Mutating an antibody Fv against a YCII-related domain

The target, from an Acidobacteriota YCII-related domain-containing protein: MPLYLRLLTVSGSPDEVAAATKGHIEQLDRLRVAGQLHLAGEFVNGDGFVEILDVEDRFEAERLTRESPLVERGLTSWFLREWKESGHGR

The starting Fv: VH: QVQLQESGGDLVKPGGSLRLSCAASGFTFSKHRMNWVRQAPGKGLEWLSSILDKKKFINYADSVKGRFTISRDNAKNSLYLQMNSLRAEDTAVYYCARLLDYGDKDDLEDYWGQGTLVTVSS VL: QSALTQPPSASGSPGQSVTISCTGTSSDVGFFDTVSWYQQHPGKAPKLMIYEVSKRASGVPDRFSGSKSGNTASLTVSGLQAEDEADYFCSSLGENSKVVFGGGTKLTVL

This is the structural model for those sequences.
Amino acid sequence: MPLYLRLLTVSGSPDEVAAATKGHIEQLDRLRVAGQLHLAGEFVNGDGFVEILDVEDRFEAERLTRESPLVERGLTSWFLREWKESGHGR
Amino acid sequence: QVQLQESGGDLVKPGGSLRLSCAASGFTFSKHRMNWVRQAPGKGLEWLSSILDKKKFINYADSVKGRFTISRDNAKNSLYLQMNSLRAEDTAVYYCARLLDYGDKDDLEDYWGQGTLVTVSS
Amino acid sequence: QSALTQPPSASGSPGQSVTISCTGTSSDVGFFDTVSWYQQHPGKAPKLMIYEVSKRASGVPDRFSGSKSGNTASLTVSGLQAEDEADYFCSSLGENSKVVFGGGTKLTVL
């Protein structure tokens, strides 16, 4: 299936973001179990997340993104782009 | 074979309200994000709003947030724009569009209606 | 409000080439390949010409091409013909799936 880069950039207060991040991590855990999370990481300074979603299409990637508490509560902006691994198997 | 046809453009007074409609055919309407885009006379294009789901996944440009409401009726293959508190600067041709958003890899096309003219004047 | 900057006008003679620029930020043009170009004749709806920076939409002739360098996308129209006289808009599918348009460029064929 295609891969989608999901970039989340923090725009909310640290306390609100911390509260919502628990629910975001729970989403990542569910995606990992379902085989829908190829890679996940965050910026070292804590102001964003970079994730690679393994989903059928961009609409599915967007649905998962809007379901995150970080997005639902307006605490992050988000970008989605189709992505292809270069020189890496899996 | 895809067709989008706007209707409901009219002359209205400032402060008035107007509802635009868009009839869609030739595709599975309920699966696609729909957009309203306007163009003031002699000016460029301004994206106004999009809707993917009836109640969720709605976006507005800041210029119309709070005054305009996008909605859809998937059973009637119809898109709507309710415009309230109209101002002279809302005078424009209003387009219904299915803009390319990469949600369907087999359909890399963009579709626009003919536009409907809204004039806001005393 | 537009976040993408285009020159207000461009011109060329029949048979020549003209390039129209579209400058944005790293977050709409620089990092991602969702720039599109539209052609609009007077009284008509816009027509998609280029998507994903450089891919031609169905039925668009090879003389229309797109490219990107840094935060600037470009539309090049070669072999100019009279019917190419139109307004040209760039757009980007930006953050949160919002669309942003450029201000438009009026192309005159001399």
């Amino acid at each position: 299936m295609p891969l989608y880069l999901r970039l989340l950039t923090v725009s909310g207060s640290p306390d609100e973001v911390a509260a919502a991040t628990k629910g975001h991590i729970e989403q990542l855990d569910r995606l990992r179990v379902a085989g829908q999370l190829h890679l996940a990481g965050e910026f070292v300074n804590g102001d964003g997340f970079v994730e690679i979603l393994d989903v059928e299409d961009r609409f599915e990637a967007e649905r998962l993104t809007r379901e995150s508490p970080l997005v639902e509560r307006g605490l992050t902006s988000w970008f989605l782009r189709e992505w292809k691994e270069s020189g890496h198997g899996r | 074979q895809v067709q989008l046809q706007e209707s409901g453009g009219d002359l209205v007074k400032p402060g008035g309200s107007l509802r635009l409609s868009c009839a869609a055919s030739g595709f599975t309407f309920s699966k696609h994000r729909m957009n309203w885009v306007r163009q003031a006379p002699g000016k460029g294009l301004e994206w106004l709003s999009s809707i993917l789901d009836k109640k969720k996944f709605i976006n507005y440009a800041d210029s119309v947030k709070g005054r305009f409401t996008i909605s859809r009726d998937n059973a009637k293959n119809s898109l709507y724009l309710q415009m309230n508190s109209l101002r002279a600067e809302d005078t424009a041709v209003y387009y219904c569009a299915r803009l390319l958003d990469y949600g369907d890899k087999d359909d890399l096309e963009d579709y626009w209606g003919q536009g409907t003219l809204v004039t806001v004047s005393s | 409000q537009s976040a993408l900057t285009q020159p207000p006008s461009a011109s060329g003679s029949p048979g020549q080439s003209v390039t129209i620029s579209c400058t944005g930020t790293s977050s709409d043009v620089g990092f991602f390949d969702t720039v599109s170009w539209y052609q609009q004749h007077p009284g008509k709806a816009p027509k998609l010409m280029i998507y994903e920076v450089s891919k031609r939409a169905s039925g668009v002739p090879d003389r229309f091409s797109g490219s990107k360098s840094g935060n600037t996308a470009s539309l090049t129209v070669s072999g100019l013909q009279a019917e190419d006289e139109a307004d040209y808009f760039c757009s980007s599918l930006g953050e949160n799936s919002k669309v942003v348009f450029g201000g438009g460029t009026k192309l005159t064929v001399l």

All structures and binding outcomes here are computed, not measured. Numbering runs sequentially along each chain. Binder residues carry VH or VL, and unprefixed residues belong to the target.

The site has a helical part and a strand part. On the helix, VH L52 and VH D101 rest against F59, VH F57 lies along R63 and R66, and VH R33 forms a salt bridge with E62. On the strands, VL F32 covers L5, F79 and R81, VL N96 pairs backbone to backbone with W78, and VH K105 forms a salt bridge with E82. Each mutant is compared with the parent, the best design so far.

Mutant 1. If VH G103F/VL T34K is made, the binder is predicted to bind worse. In the parent, VH G103 grazes D57, R58 and F59, and VL T34 just reaches R81. Both replacements add bulk, so crowding is possible, but the mutant cannot be placed reliably enough to tell.

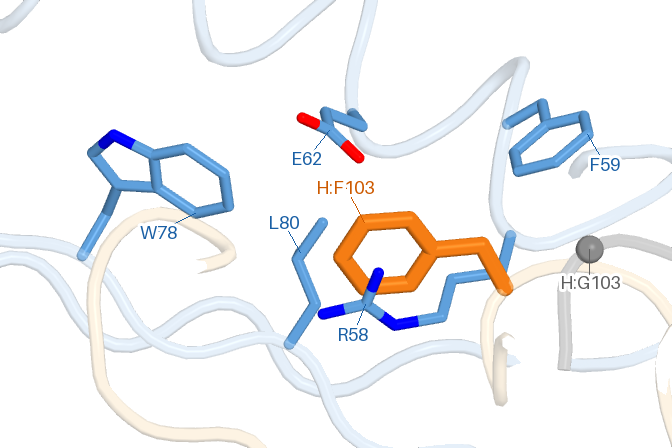
VH G103F overlaid on the parent's pose near R58, F59 and E62, with the old side chain gray, the new one orange and target residues blue. Each close-up shows one of several predicted models, with close polar atoms joined by dashes; some don't hold up in repeat predictions, and the text doesn't count them.

Mutant 2. VH D101Q/VL S97G: predicted binding deteriorates versus the parent. VL S97 hydrogen-bonds to R58 and E62 and leans on W78, and glycine has no side chain to offer them. VH D101Q removes a negative charge beside F59, on an arginine-rich helix. Either loss could matter, but the new pose is too uncertain to read.

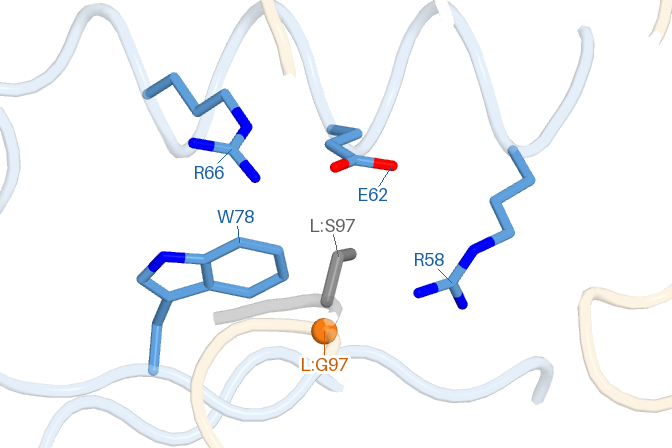
VL S97G with target R58, E62, R66 and W78.

Mutant 3. The pair VH D104N/VL D33S is predicted to outperform the parent by far, and both mutations are carried forward. VH 104 has no stable contact before or after, while VL 33 trades a faint touch on R81 for one on F79. Elsewhere, VH R33 is no longer near the like-charged R66, and VL S27 leaves F79. These small changes do not explain so large a gain.

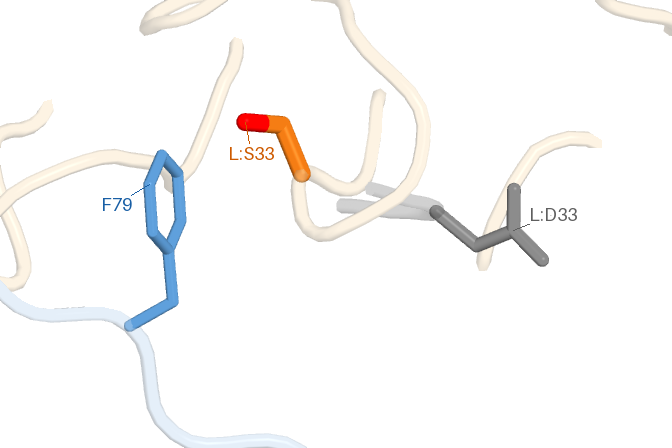
VL D33S near target F79, with the earlier binder overlaid on the mutant's pose.

Mutant 4. With VH N59D/VL S97R, the binder's predicted hold loosens. VH D59 turns a glancing contact with R66 into a salt bridge, but VL R97 loses serine's hydrogen bond to R58 and keeps only W78. The pose shifts, and VH D101 leaves F59. A positive charge near R58 may cost more than the new bridge earns.

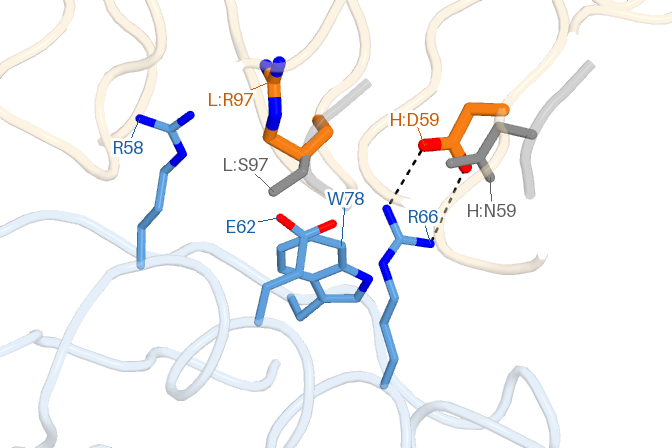
VH N59D/VL S97R with target R58, E62, R66 and W78.

Mutant 5. If VH Y102P/VL S97D is made, the binder is expected to bind far better, and this becomes the parent. VH P102 packs against R58, which the tyrosine only brushes. VL D97 converts the hydrogen bond to R58 into a salt bridge and stays on W78, despite the nearby negative charge of E62. VH N104 also gains contact with F59. Engaging R58 from both chains plausibly explains the gain, though neither mutation can be credited alone.

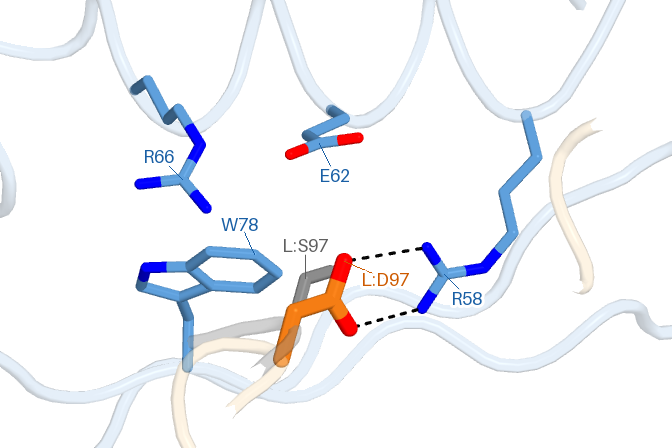
VL S97D with target R58, E62, R66 and W78.

Mutant 6. VH F57I/VL F32E: modelled binding holds about steady, so the parent stays. VH I57 keeps E62 and R66 but loses R63. VL E32 keeps F79 but leaves L5 and L7, nonpolar partners that suit a carboxylate poorly. VH N59 also loses a hydrogen bond to R66. New contacts may compensate: VH K54 forms a salt bridge with D57, and both it and VH K55 reach F59.

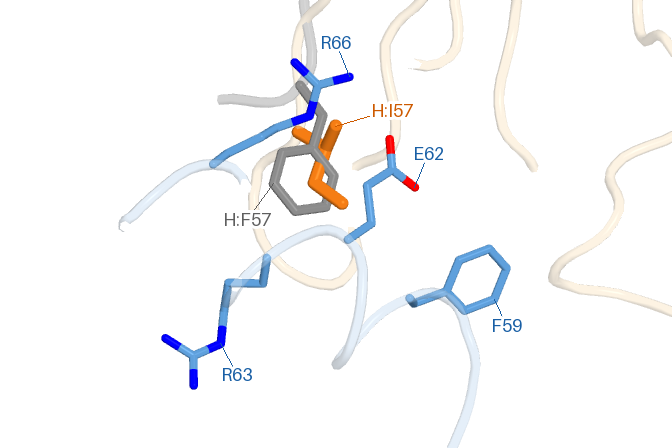
VH F57I with target F59, E62, R63 and R66.

Mutant 7. The pair VH F57Y/G103P is predicted to roughly match the parent and is not kept. VH Y57 stops packing against E62 but adds hydrogen bonds to E67 and the backbone of R63. VH P103 presses on R58, which glycine only skims. Meanwhile, VH D101 leaves F59 and VH K105 loses its bridge to E82, so gains and losses may cancel.

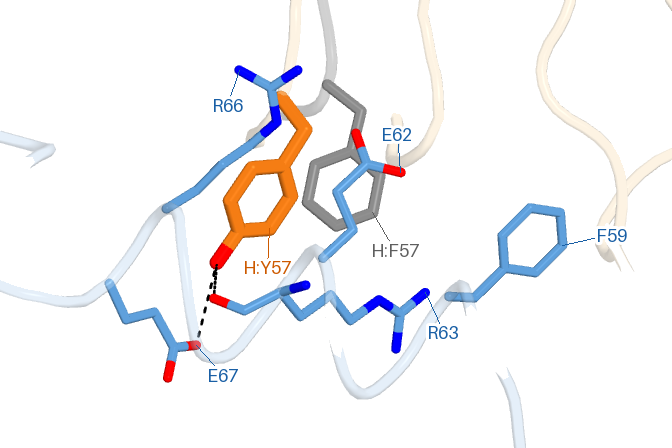
VH F57Y with target E62, R63, R66 and E67.

Mutant 8. With VH R33K/F57L, the computed hold on the target loosens. VH K33 preserves the bridge to E62, but its charge now sits near R58 instead of R66. VH L57 retains R63 and R66 but not E62. Although neighbouring residues gain contacts, VH D101 and VH N104 both leave F59, which may outweigh them. Even conservative mutations can rearrange an adjacent loop's contacts.

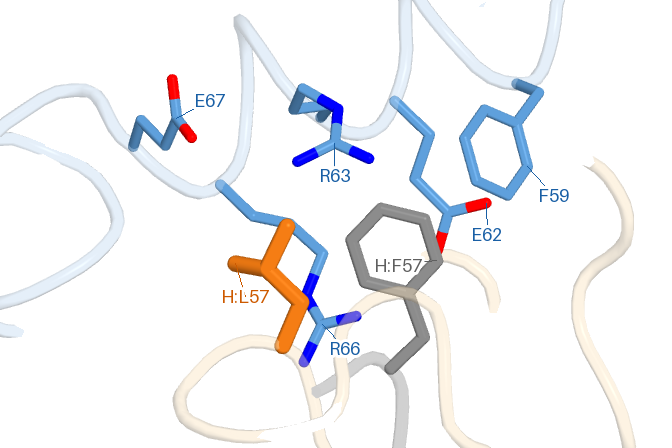
VH F57L with target F59, E62, R63 and R66.

Mutant 9. If VH G103V/VL D97V is made, the binder is predicted to bind far worse. Valine at VL 97 cannot form aspartate's salt bridge with R58, and valine at VH 103 puts a branched side chain where glycine skirts R58 and F59. Both are plausible causes, but there is no trustworthy pose to check them against.

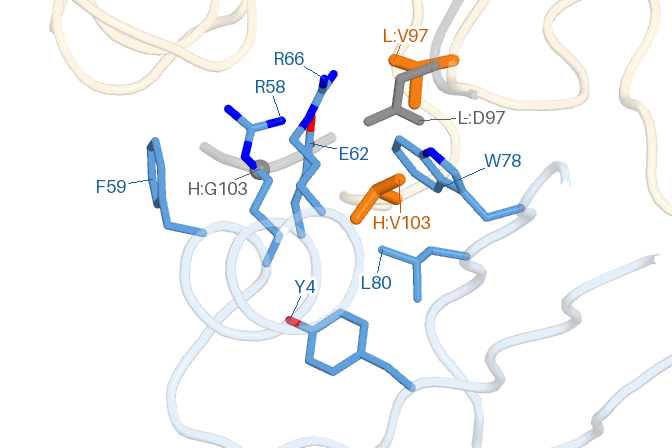
VH G103V/VL D97V with target R58, F59, E62 and W78.

Mutant 10. VL F32M/S33D: predicted binding improves over the parent, and both mutations are kept. VL M32 gives up phenylalanine's contacts with L5, L7 and F79 and lies against R81. VL D33, the starting residue restored, forms a salt bridge with R81, which serine scarcely reaches. VL F31 settles onto F79 and R81, and VL S27 regains F79. The same aspartate only grazes R81 in the starting design, so its value probably depends on its surroundings.

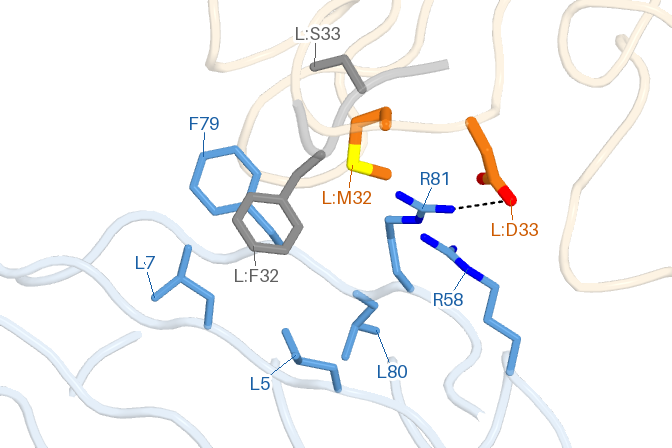
VL F32M/S33D with target L5, L7, F79 and R81.

Mutant 11. The pair VH G103F/N104R is predicted to underperform the parent. VH F103 gains packing on R58, while VH R104 loses asparagine's light touch on F59 and finds no lasting partner. Three contacts in the same loop disappear: VH D101 with F59, VH P102 with R58, and VH K105 with E82. The larger residues seem to displace their neighbours.

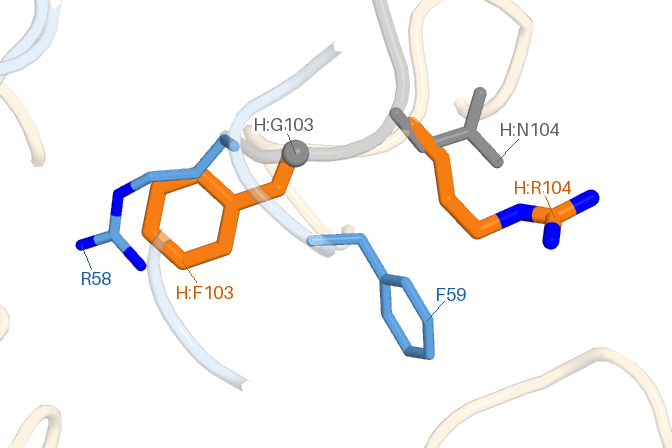
VH G103F/N104R with target R58 and F59.

Mutant 12. With VL F31G/G94R, the predicted hold loosens sharply. VL F31 packs against F79 and R81 and makes a backbone hydrogen bond with R81, whereas glycine merely brushes F79. VL R94 touches F79 as faintly as the glycine it replaces. VL S27 and VL M32 also lose their packing, suggesting that the ring supports its whole loop, though the added arginine may share the blame.

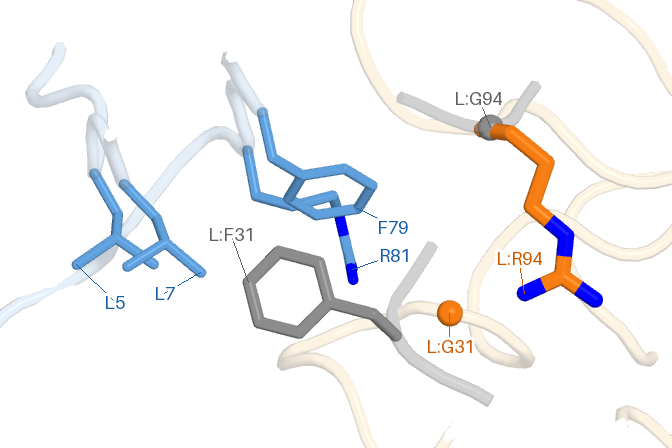
VL F31G/G94R with target L5, L7, F79 and R81.

Mutant 13. If VH D101F/VL E95F is made, the binder is expected to bind far worse. VH F101 leaves F59 and only skims R58 and E62. VL F95 still lies on S77 and F79 but lacks glutamate's hydrogen bond to S77. The VH K105 bridge to E82 goes too, as does packing on R81 by VL F31 and VL M32. An aromatic target residue does not necessarily call for an aromatic partner.

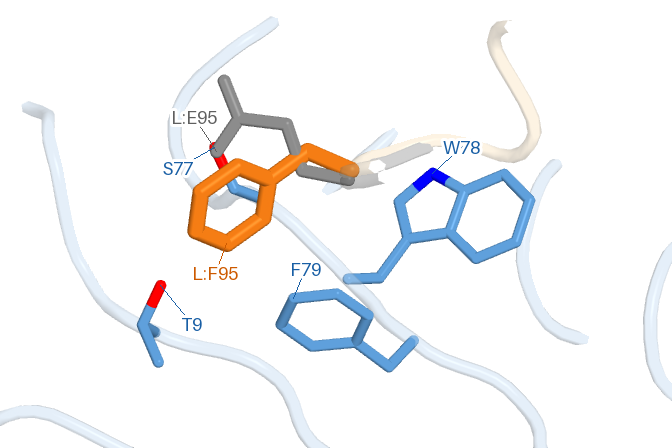
VL E95F with target T9, S77, W78 and F79.

Mutant 14. VH F57W/G103M: modelled binding deteriorates greatly versus the parent. VH W57 keeps E62, R63 and R66 and adds F59, which VH M103 also packs against. However, VH D101 loses F59 and VL F31 loses its packing on R81. Crowding around F59 is a possible cause, but the contacts do not account well for the size of the drop.

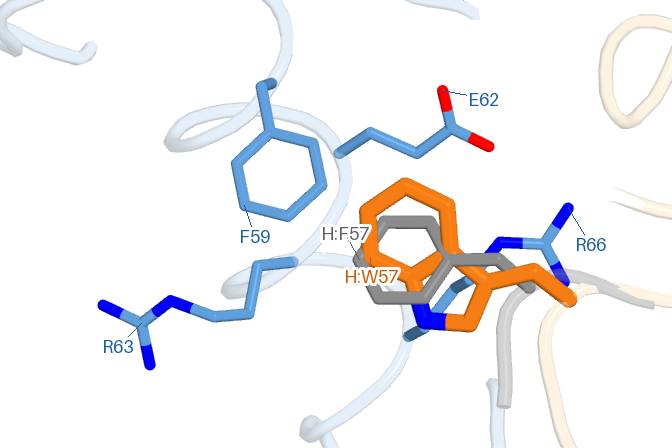
VH F57W with target F59, E62, R63 and R66.

Mutant 15. The pair VH R33L/P102I is predicted to fall far short of the parent. Leucine cannot replace arginine's salt bridge with E62, and isoleucine loses proline's packing on R58. Neither finds another stable contact. VH D101 and VH K105 also lose their partners, perhaps because proline's constrained backbone helps shape their loop.

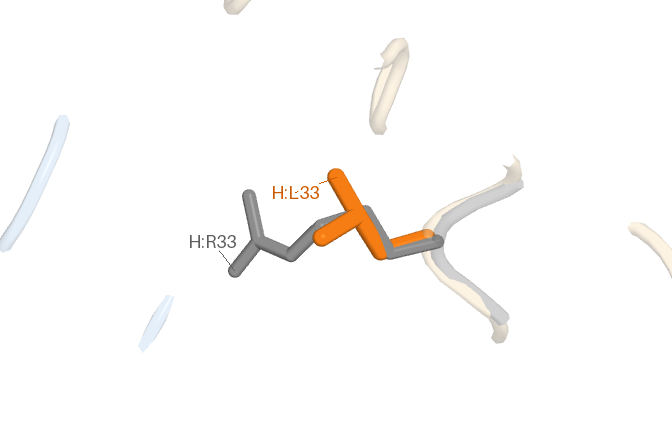
VH R33L, with the earlier binder overlaid on the mutant's pose and no target residue close enough to draw.

The best design is mutant 10, predicted to bind far better than the start, with a confidently modelled interface. It carries VH Y102P/D104N and VL F32M/S97D, since VL 33 has returned to aspartate.

Its sequence: VH: QVQLQESGGDLVKPGGSLRLSCAASGFTFSKHRMNWVRQAPGKGLEWLSSILDKKKFINYADSVKGRFTISRDNAKNSLYLQMNSLRAEDTAVYYCARLLDPGNKDDLEDYWGQGTLVTVSS VL: QSALTQPPSASGSPGQSVTISCTGTSSDVGFMDTVSWYQQHPGKAPKLMIYEVSKRASGVPDRFSGSKSGNTASLTVSGLQAEDEADYFCSSLGENDKVVFGGGTKLTVL

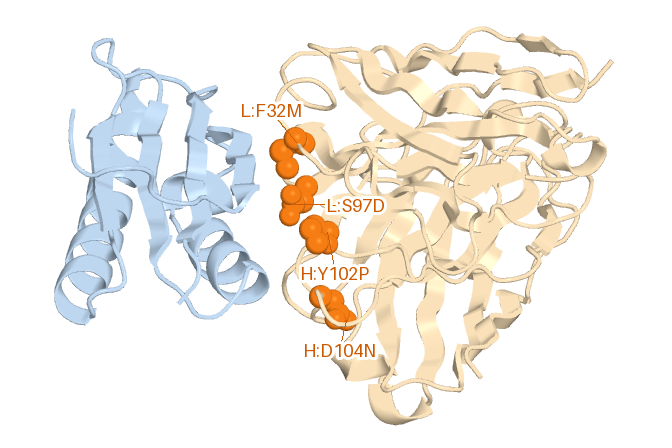
The final complex, with the target pale blue, the binder pale orange and side chains that differ from the start as orange spheres.

On the helix, the predictions favor matched charges backed by packing: aspartate at VL 97 and proline at VH 102 for R58, arginine at VH 33 for E62, and VH L52 and VH D101 against F59. VH 57 suits a largely nonpolar side chain lying along R66, with phenylalanine, tyrosine and isoleucine all appearing in comparable designs.

On the strands, they favor an aromatic ring at VL 31 across F79 and R81, methionine at VL 32 together with aspartate at VL 33 around R81, and lysine at VH 105 for E82. VL E95 and VL N96 supply hydrogen bonds to S77 and W78, respectively.

The predictions argue against glycine, valine or arginine at VL 97, bulky residues at VH 103, and replacing VH D101, although every mutation is tested in a pair, so these preferences remain inferences. Above all, they discourage buying one new contact at the expense of those the surrounding loop already makes.